Scientist: The site's most distinctive residue is a phenylalanine on one of the target's strands, with an arginine and lysines nearby. The target is a DUF4258 domain-containing protein from Oleispira, possibly just one domain of it: MILLSATRYRLLFLLISVSVSFIAENIQAECRDFDAISAANQKAASFFKKAEVFHPAVIQKIHHPTRKKEVASYIKTGSKRYSIFTLVDHNCKVEFRKRTRQGD

The starting binder is a nanobody: QVQLQESGGGLVQPGGSLRLSCAASGSISSLDFAGWYRQVPGKERELVATILGEDGTQFADSARGRFTISRGNAKNTVYLQMNNLKPEDTAVYYCWSDDDDSYGDETWGQGTQVTVSS

Predicted starting complex, target first:
């Protein structure tokens, strides 16, 4: 009879196994740049009849702490050209911020 | 140069209604991008409702379903109809406009006080 261990009670407290769980960082996916640009252009074009995008949109900056993407869209309607600035949140929802008319 | 004059603010009981008006004057053709922001002291000015070109509108979540925005027939006036007013709607309400004849210049009114209190 050979099985004596003075530490068996202490081993019972160490049964908490550390499972390596890869916690997917999909807590809330951000609106990807491509989707943010697409949503911003679509919103900006809706302000005008016969709107045309005449230049690729640009992400100007990312606001903190909200993480909203500020997007400049470039919209032409007839002879008028505008820069339309919007904020795009993590759900790809678009908020109008301002517009500026470019010179003729 | 465009100038904006607000009117229609005042004291109202909770659940009541107010209609804000914003009249444009000066070198204005129409209010195509125009609307209303509000500010509570110590906080940043926030969107309430805007008209955005031909058919666009934008509302704060707190205003959606209770407030409506419209232009007058001559298109030099913007109205904010506020129904079912709550104490948290208490603020200074500013008219805002972006007239493309001014090449992107914004114009703000001087503000009108709305107070919702019993």
């Amino acid at each position: 009879m050979i099985l004596l261990s003075a530490t068996r009670y202490r081993l019972l407290f160490l049964l908490i196994s550390v499972s390596v769980s890869f916690i997917a960082e999909n807590i809330q996916a951000e609106c990807r740049d491509f989707d943010a640009i697409s949503a911003a252009n679509q919103k900006a074009a809706s302000f005008f009849k016969k709107a045309e995008v005449f230049h690729p949109a640009v992400i100007q900056k990312i606001h903190h702490p909200t993480r909203k993407k500020e997007v400049a869209s470039y919209i032409k309607t007839g002879s008028k050209r505008y820069s339309i600035f919007t904020l795009v949140d993590h759900n790809c929802k678009v908020e109008f911020r301002k517009r500026t008319r470019q010179g003729d | 140069q465009v100038q904006l004059q607000e009117s229609g603010g005042g004291l109202v009981q909770p659940g009541g209604s107010l209609r804000l008006s914003c009249a444009a004057s000066g070198s204005i053709s129409s209010l195509d991008f125009a609307g209303w922001y509000r500010q509570v002291p110590g906080k940043e000015r926030e969107l309430v409702a805007t008209i955005l070109g031909e058919d666009g509108t934008q509302f704060a979540d707190s205003a959606r379903g209770r407030f409506t925005i419209s232009r007058g027939n001559a298109k030099n006036t913007v109205y904010l109809q506020m129904n079912n007013l709550k104490p948290e709607d208490t603020a200074v309400y500013y008219c805002w406009s972006d007239d493309d004849d001014s090449y992107g210049d914004e114009t703000w009114g001087q503000g009108t006080q709305v107070t919702v209190s019993s």

How do they meet?

Colleague: Every structure and outcome here is a computed prediction, with no assay behind it. Numbering runs sequentially along each chain, without an antibody scheme. That phenylalanine is the target's Phe96. Together with Phe47 on a target helix, it meets the binder's Phe33 in CDR1 and Leu52 in CDR2, while the acidic CDR3 faces the target's Lys80, Arg99 and Arg101. This nanobody is our first working design.

Scientist: The binder's Asp100, in CDR3, forms a salt bridge with the target's Lys80 and hydrogen-bonds to its Tyr82. Does Asp100 to Arg increase predicted binding, decrease it or leave it unchanged?

Colleague: It decreases, and the mutant has no reliable docking position. Arginine probably replaces an attraction to Lys80 with repulsion. We keep aspartate.

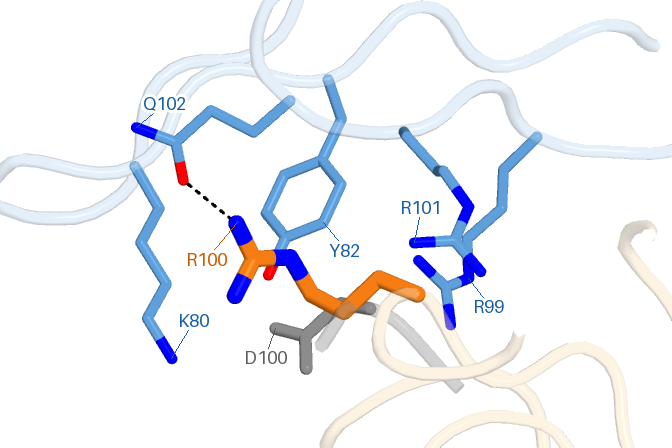
Binder Asp100 to Arg near target Lys80, Tyr82, Arg99 and Arg101, with the old side chain gray, the new one orange and target residues blue. Dashes in these pictures mark polar contacts in a single prediction; only those that persist from model to model count as bonds in the text.

Scientist: Take Phe33 to Leu with Asp98 to Glu. Phe33 rests against the target's Phe47, Phe48, Phe96 and Arg99, and CDR3's Asp98 pairs with that arginine. Better predicted binder, worse or equivalent?

Colleague: Far worse, with no dependable pose, so both are dropped. Leucine may underfill the aromatic patch, or glutamate may overreach; the pair doesn't tell us which.

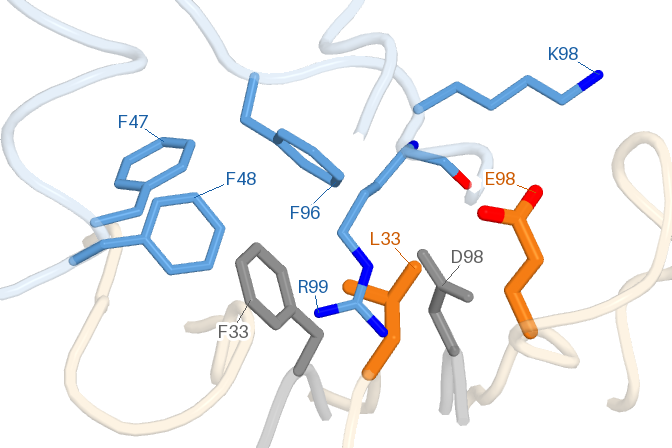
Binder Phe33 to Leu and Asp98 to Glu near target Phe47, Phe48, Phe96 and Arg99.

Scientist: CDR3's Gly104 only grazes the target's Arg99 and Thr100. With Gly104 to Ser, does the modelled hold change?

Colleague: Not really, so glycine stays. Serine makes no lasting contact, though the binder's Glu54 now touches the target's Phe48. Position 104 seems peripheral.

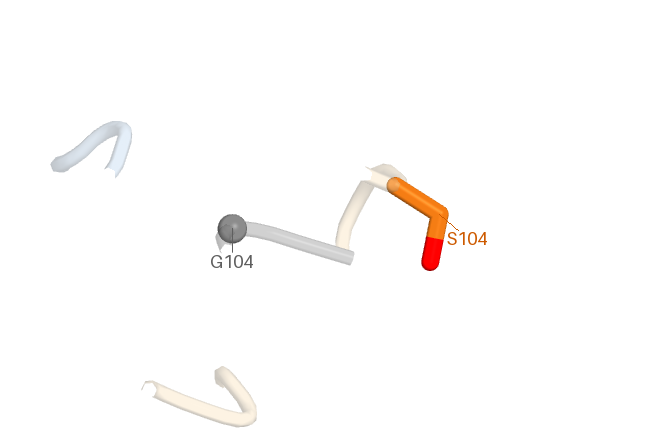
Binder Gly104 to Ser, with no target residue near enough to show.

Scientist: Leu52 lies against the target's Phe47 and Phe96. Tell me whether Leu52 to Phe improves predicted affinity.

Colleague: No, it drops sharply, and the binding position becomes uncertain. Aromatic neighbours might suit another ring, but this space probably fits leucine's shape closely. Leucine stays.

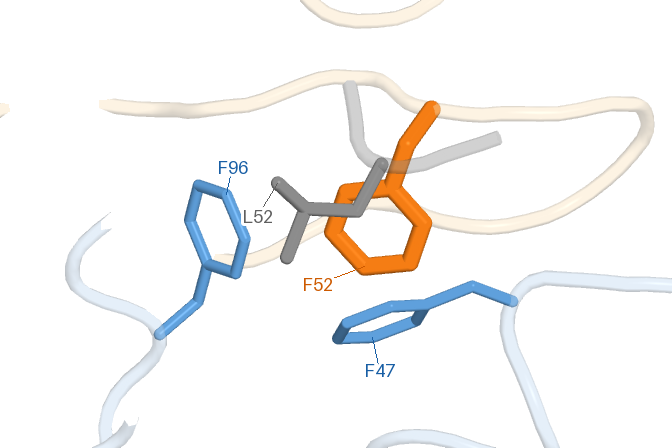
Binder Leu52 to Phe beside target Phe47 and Phe96.

Scientist: Asp98 touches the target's Arg99 through a salt bridge, packing and a backbone hydrogen bond. Is Asp98 to Ser predicted to bind worse than the working design?

Colleague: No, better, and it becomes the working design. Serine keeps the backbone bond and hydrogen-bonds to Arg99. The binder's Asp32 now supplies a salt bridge to that arginine, and its framework Asp61 pairs with the target's Lys93, although its Arg64 brings a like charge close. A neutral residue at 98 may let the surrounding charges pair more favorably.

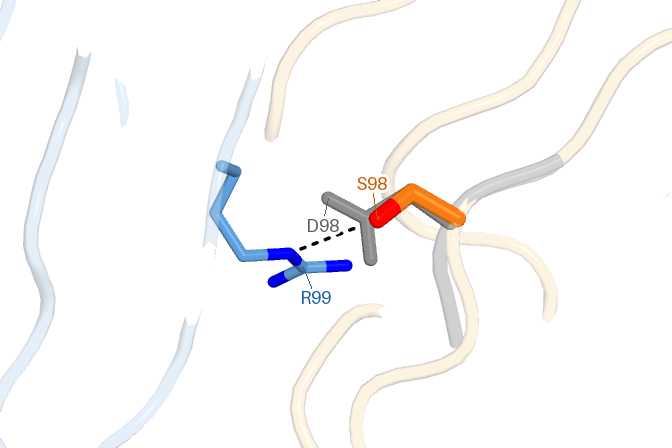
Binder Asp98 to Ser beside target Arg99.

Scientist: Next door, the binder's Asp99 just brushes the target's Arg99. How would you classify the predicted effect of Asp99 to Phe?

Colleague: A large decrease, so aspartate stays. Phenylalanine hardly touches Arg99 either, but the binder's Asp100 loses a salt bridge to it, and its Tyr103 loses contact with the target's Arg101. Asp99 may help shape the loop.

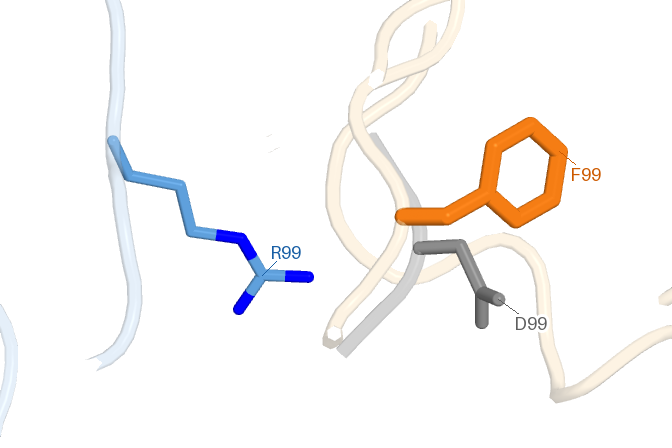
Binder Asp99 to Phe near target Arg99.

Scientist: Evaluate Leu52 to Val, at the contact with the target's Phe47 and Phe96.

Colleague: A much worse predicted binder, without a trustworthy pose, and we discard it. Valine is shorter and branches nearer the backbone. With phenylalanine also disfavored, being hydrophobic seems insufficient here.

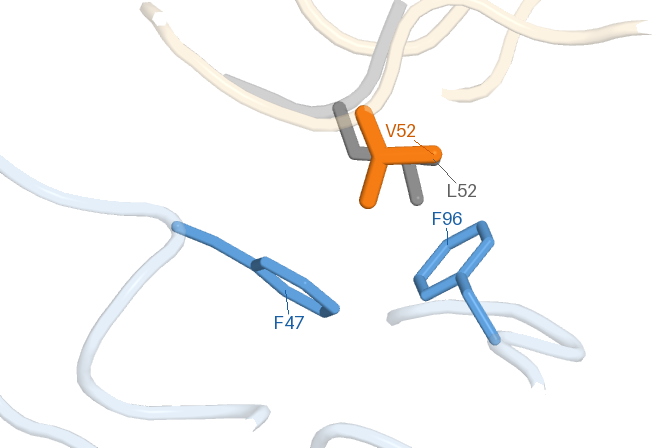
Binder Leu52 to Val beside target Phe47 and Phe96.

Scientist: Suppose we swap in Leu52 to Gly and Gly53 to Ser. Leu52 meets those same two rings, and Gly53 skims the target's Phe47. Does the modelled grip change?

Colleague: Yes, it weakens greatly and no clear pose emerges, so neither is kept. Removing leucine's side chain probably leaves a gap, though serine could also disturb the loop.

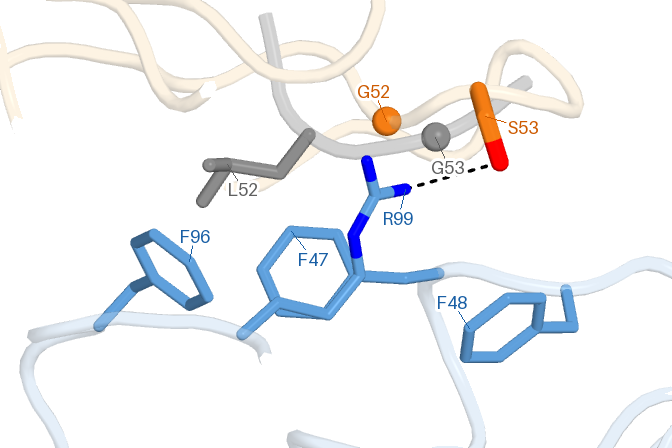
Binder Leu52 to Gly and Gly53 to Ser near target Phe47, Phe48, Phe96 and Arg99.

Scientist: CDR3's Tyr103 now lies along the target's Arg101, Gln102 and Gly103, with a backbone-to-backbone hydrogen bond to Arg101. Does Tyr103 to Phe raise predicted affinity?

Colleague: No, it holds steady. Phenylalanine makes the same contacts, suggesting the hydroxyl adds little. Tyrosine stays in the working design.

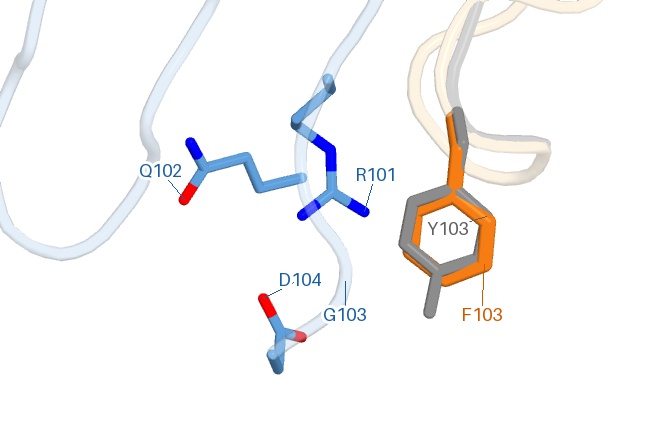
Binder Tyr103 to Phe beside target Arg101, Gln102 and Gly103.

Scientist: Consider Asp32 to Trp with Gln58 to Met. CDR1's Asp32 pairs with the target's Arg99, while CDR2's Gln58 touches the target's Glu95 and Phe96 and hydrogen-bonds to the latter's backbone. Is this mutant predicted to be worse?

Colleague: Yes, far worse, and its placement is unreliable. Tryptophan can't form the salt bridge and methionine is a poor hydrogen-bond partner. Either loss could matter, and both mutations are dropped.

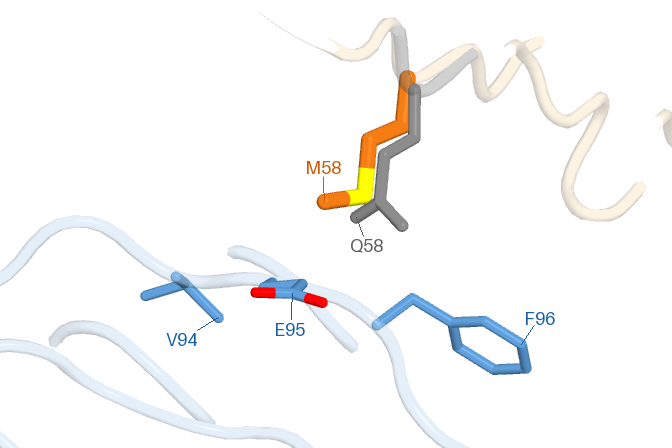
Binder Gln58 to Met near target Val94, Glu95 and Phe96.

Scientist: Ser98 hydrogen-bonds to the target's Arg99 through both backbone and side chain. Does Ser98 to Asn move predicted binding up, down or neither?

Colleague: Up, and we carry it forward. Asparagine keeps the backbone bond, packs against Arg99 and bonds to its main chain. The binder's Asp100 settles against the target's Arg99 and Arg101, and its Asp101 pairs backbones with Arg101. This closer CDR3 fit apparently outweighs losing the salt bridges from Asp61 to Lys93 and Asp100 to Arg99, along with Gln58's packing on the target's Phe96.

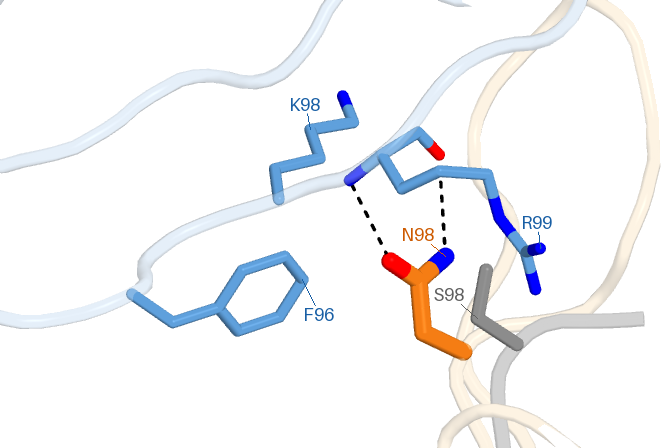
Binder Ser98 to Asn near target Phe96, Lys98 and Arg99.

Scientist: Gln58 still touches the target's Glu95 and bonds to the Phe96 backbone. Is Gln58 to Glu a better, worse or equivalent binder in the prediction?

Colleague: Equivalent, so glutamine stays. Glutamate keeps those contacts, packs against the target's Phe96 and adds a salt bridge to its Lys43. The contacts don't explain why that brings no gain.

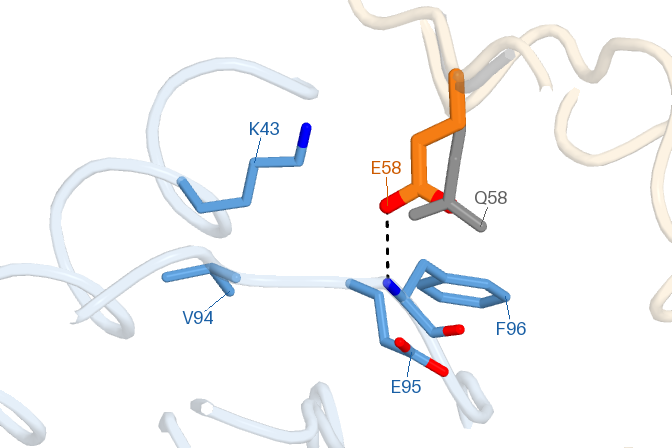
Binder Gln58 to Glu near target Lys43, Glu95 and Phe96.

Scientist: In CDR3, Asn98 bonds to the target's Arg99 and Ser102 to the backbone of its Arg101. With Asn98 to Pro and Ser102 to Glu, is the hold expected to differ?

Colleague: Yes, it is far weaker, with no convincing pose. Proline lacks both a backbone NH and a polar side chain, making it a plausible cause, but glutamate may contribute. We keep neither.

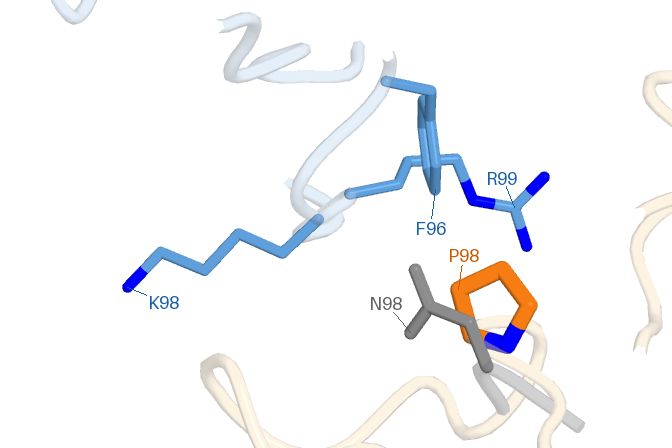
Binder Asn98 to Pro near target Phe96, Lys98 and Arg99.

Scientist: Tyr103's contact in this working design is a hydrogen bond from its backbone to the target's Lys98. Does Tyr103 to Asp improve computed affinity?

Colleague: No, it is about level, so the working design stands. The backbone bond survives, while the binder's Ser102 loses its bond to the target's Arg101. The ring seems dispensable.

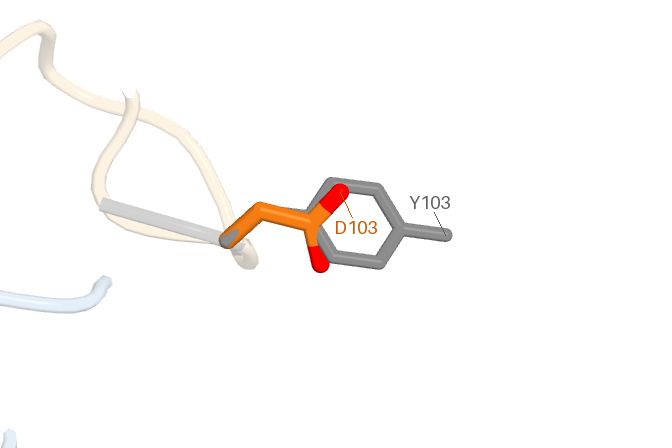
Binder Tyr103 to Asp, with no target residue near enough to show.

Scientist: Now Glu54 to Ser with Glu106 to Pro. CDR2's Glu54 pairs backbones with the target's Phe47 and leans on its Lys49; CDR3's Glu106 has no persistent contact. Is predicted binding worse?

Colleague: Yes, by a lot, and the pose is uncertain, so both are dropped. Serine may give up the packing against Lys49, or proline may distort CDR3. We can't separate the two.

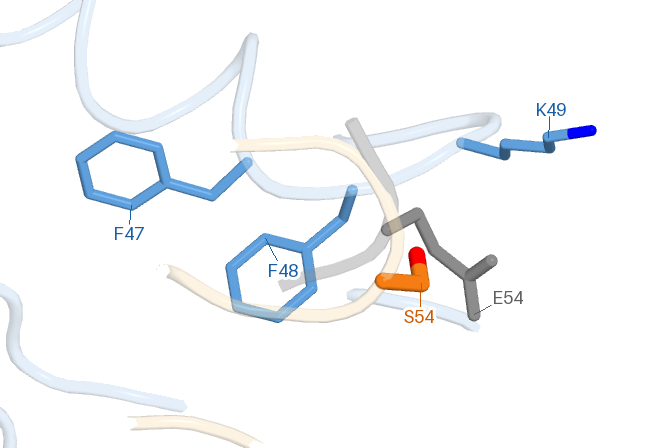
Binder Glu54 to Ser near target Phe47, Phe48 and Lys49.

Scientist: The binder's Asp100 now bridges the target's Lys80 and Arg101, bonds to Tyr82 and touches Arg99. Its Asp101 pairs backbones with Arg101. Classify the predicted effect of Asp100 to Glu with Asp101 to Ser.

Colleague: Binding decreases, so both aspartates stay. Most contacts survive, and the binder's Glu54 gains a bond to the target's Lys49 backbone. But Glu100 no longer packs against Arg99, and the binder's Ser102 loses its bond to Arg101. The longer side chain or the missing charge at 101 could be responsible.

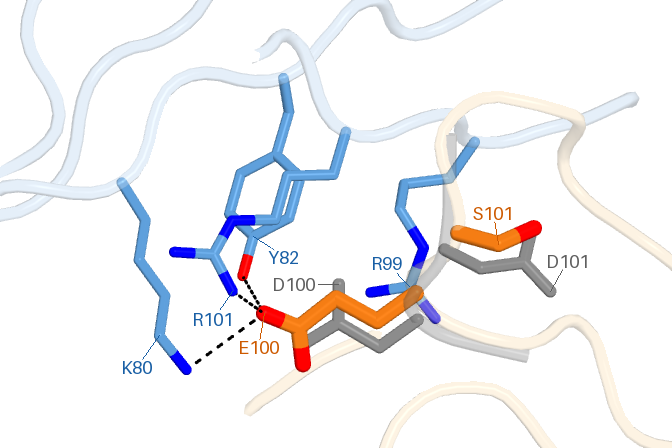
Binder Asp100 to Glu and Asp101 to Ser near target Lys80, Tyr82, Arg99 and Arg101.

Scientist: Evaluate Gln58 to Asp with Tyr103 to Asp. Gln58 meets the target's Glu95 and Phe96 backbone, and Tyr103's backbone meets its Lys98.

Colleague: A better predicted binder, and we keep both. Those contacts persist, and Asp58 forms a salt bridge with the target's Lys43. CDR2 also engages the helix: Asp55 packs and pairs backbones with the target's Ser46, and Thr57's backbone bonds to Lys43. The binder's Ser102 again loses its bond. Tyr103 to Asp alone changed little, which points toward Asp58, though the two may cooperate. Glutamate reached Lys43 without benefit, so aspartate's shorter reach may be what draws the loop in.

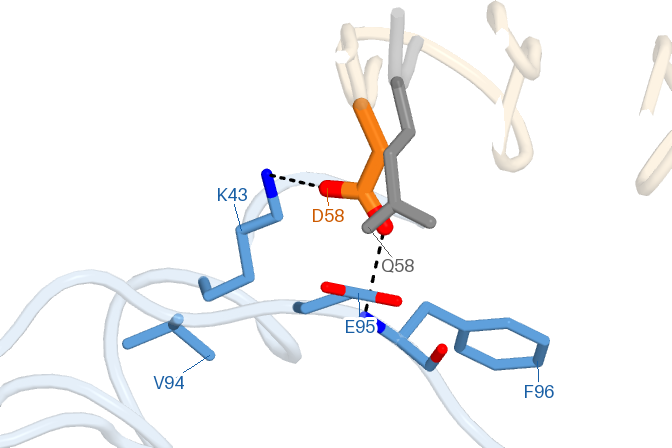
Binder Gln58 to Asp near target Lys43, Glu95 and Phe96.

Scientist: Which design is best overall?

Colleague: That one, which is predicted to bind far better than the start, with a confidently modelled interface. It carries Gln58 to Asp, Asp98 to Asn and Tyr103 to Asp: QVQLQESGGGLVQPGGSLRLSCAASGSISSLDFAGWYRQVPGKERELVATILGEDGTDFADSARGRFTISRGNAKNTVYLQMNNLKPEDTAVYYCWSNDDDSDGDETWGQGTQVTVSS

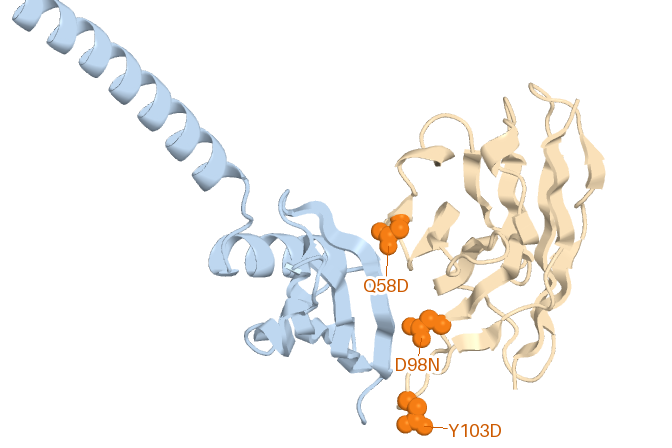
The final complex, with the target pale blue, the binder pale orange and side chains that differ from the start as orange spheres.

Scientist: So what does this target want from a binder?

Colleague: The predictions favor a closely fitted hydrophobic center with polar contacts around it. The binder's Phe33, Leu52 and Trp96 cover the target's Phe96, and the first two also meet Phe47. Leucine is preferred at 52 over both a larger and a smaller side chain.

Around that center, they favor aspartates at binder positions 32, 58 and 100, facing the target's Arg99, Lys43, and Lys80 with Arg101, respectively. Acid isn't best everywhere: at binder position 98, neutral asparagine does best, bonding to the target's main chain. Backbone bonds from CDR2 to the helix and from CDR3 to the strand complete the interface, while binder positions 103 and 104 tolerate the changes tried.

Avoid a positive charge at the binder's 100 and a bulky ring at its 99. Be wary too of prolines in CDR3 and of replacing Phe33 or Glu54, though that evidence comes only from paired mutations.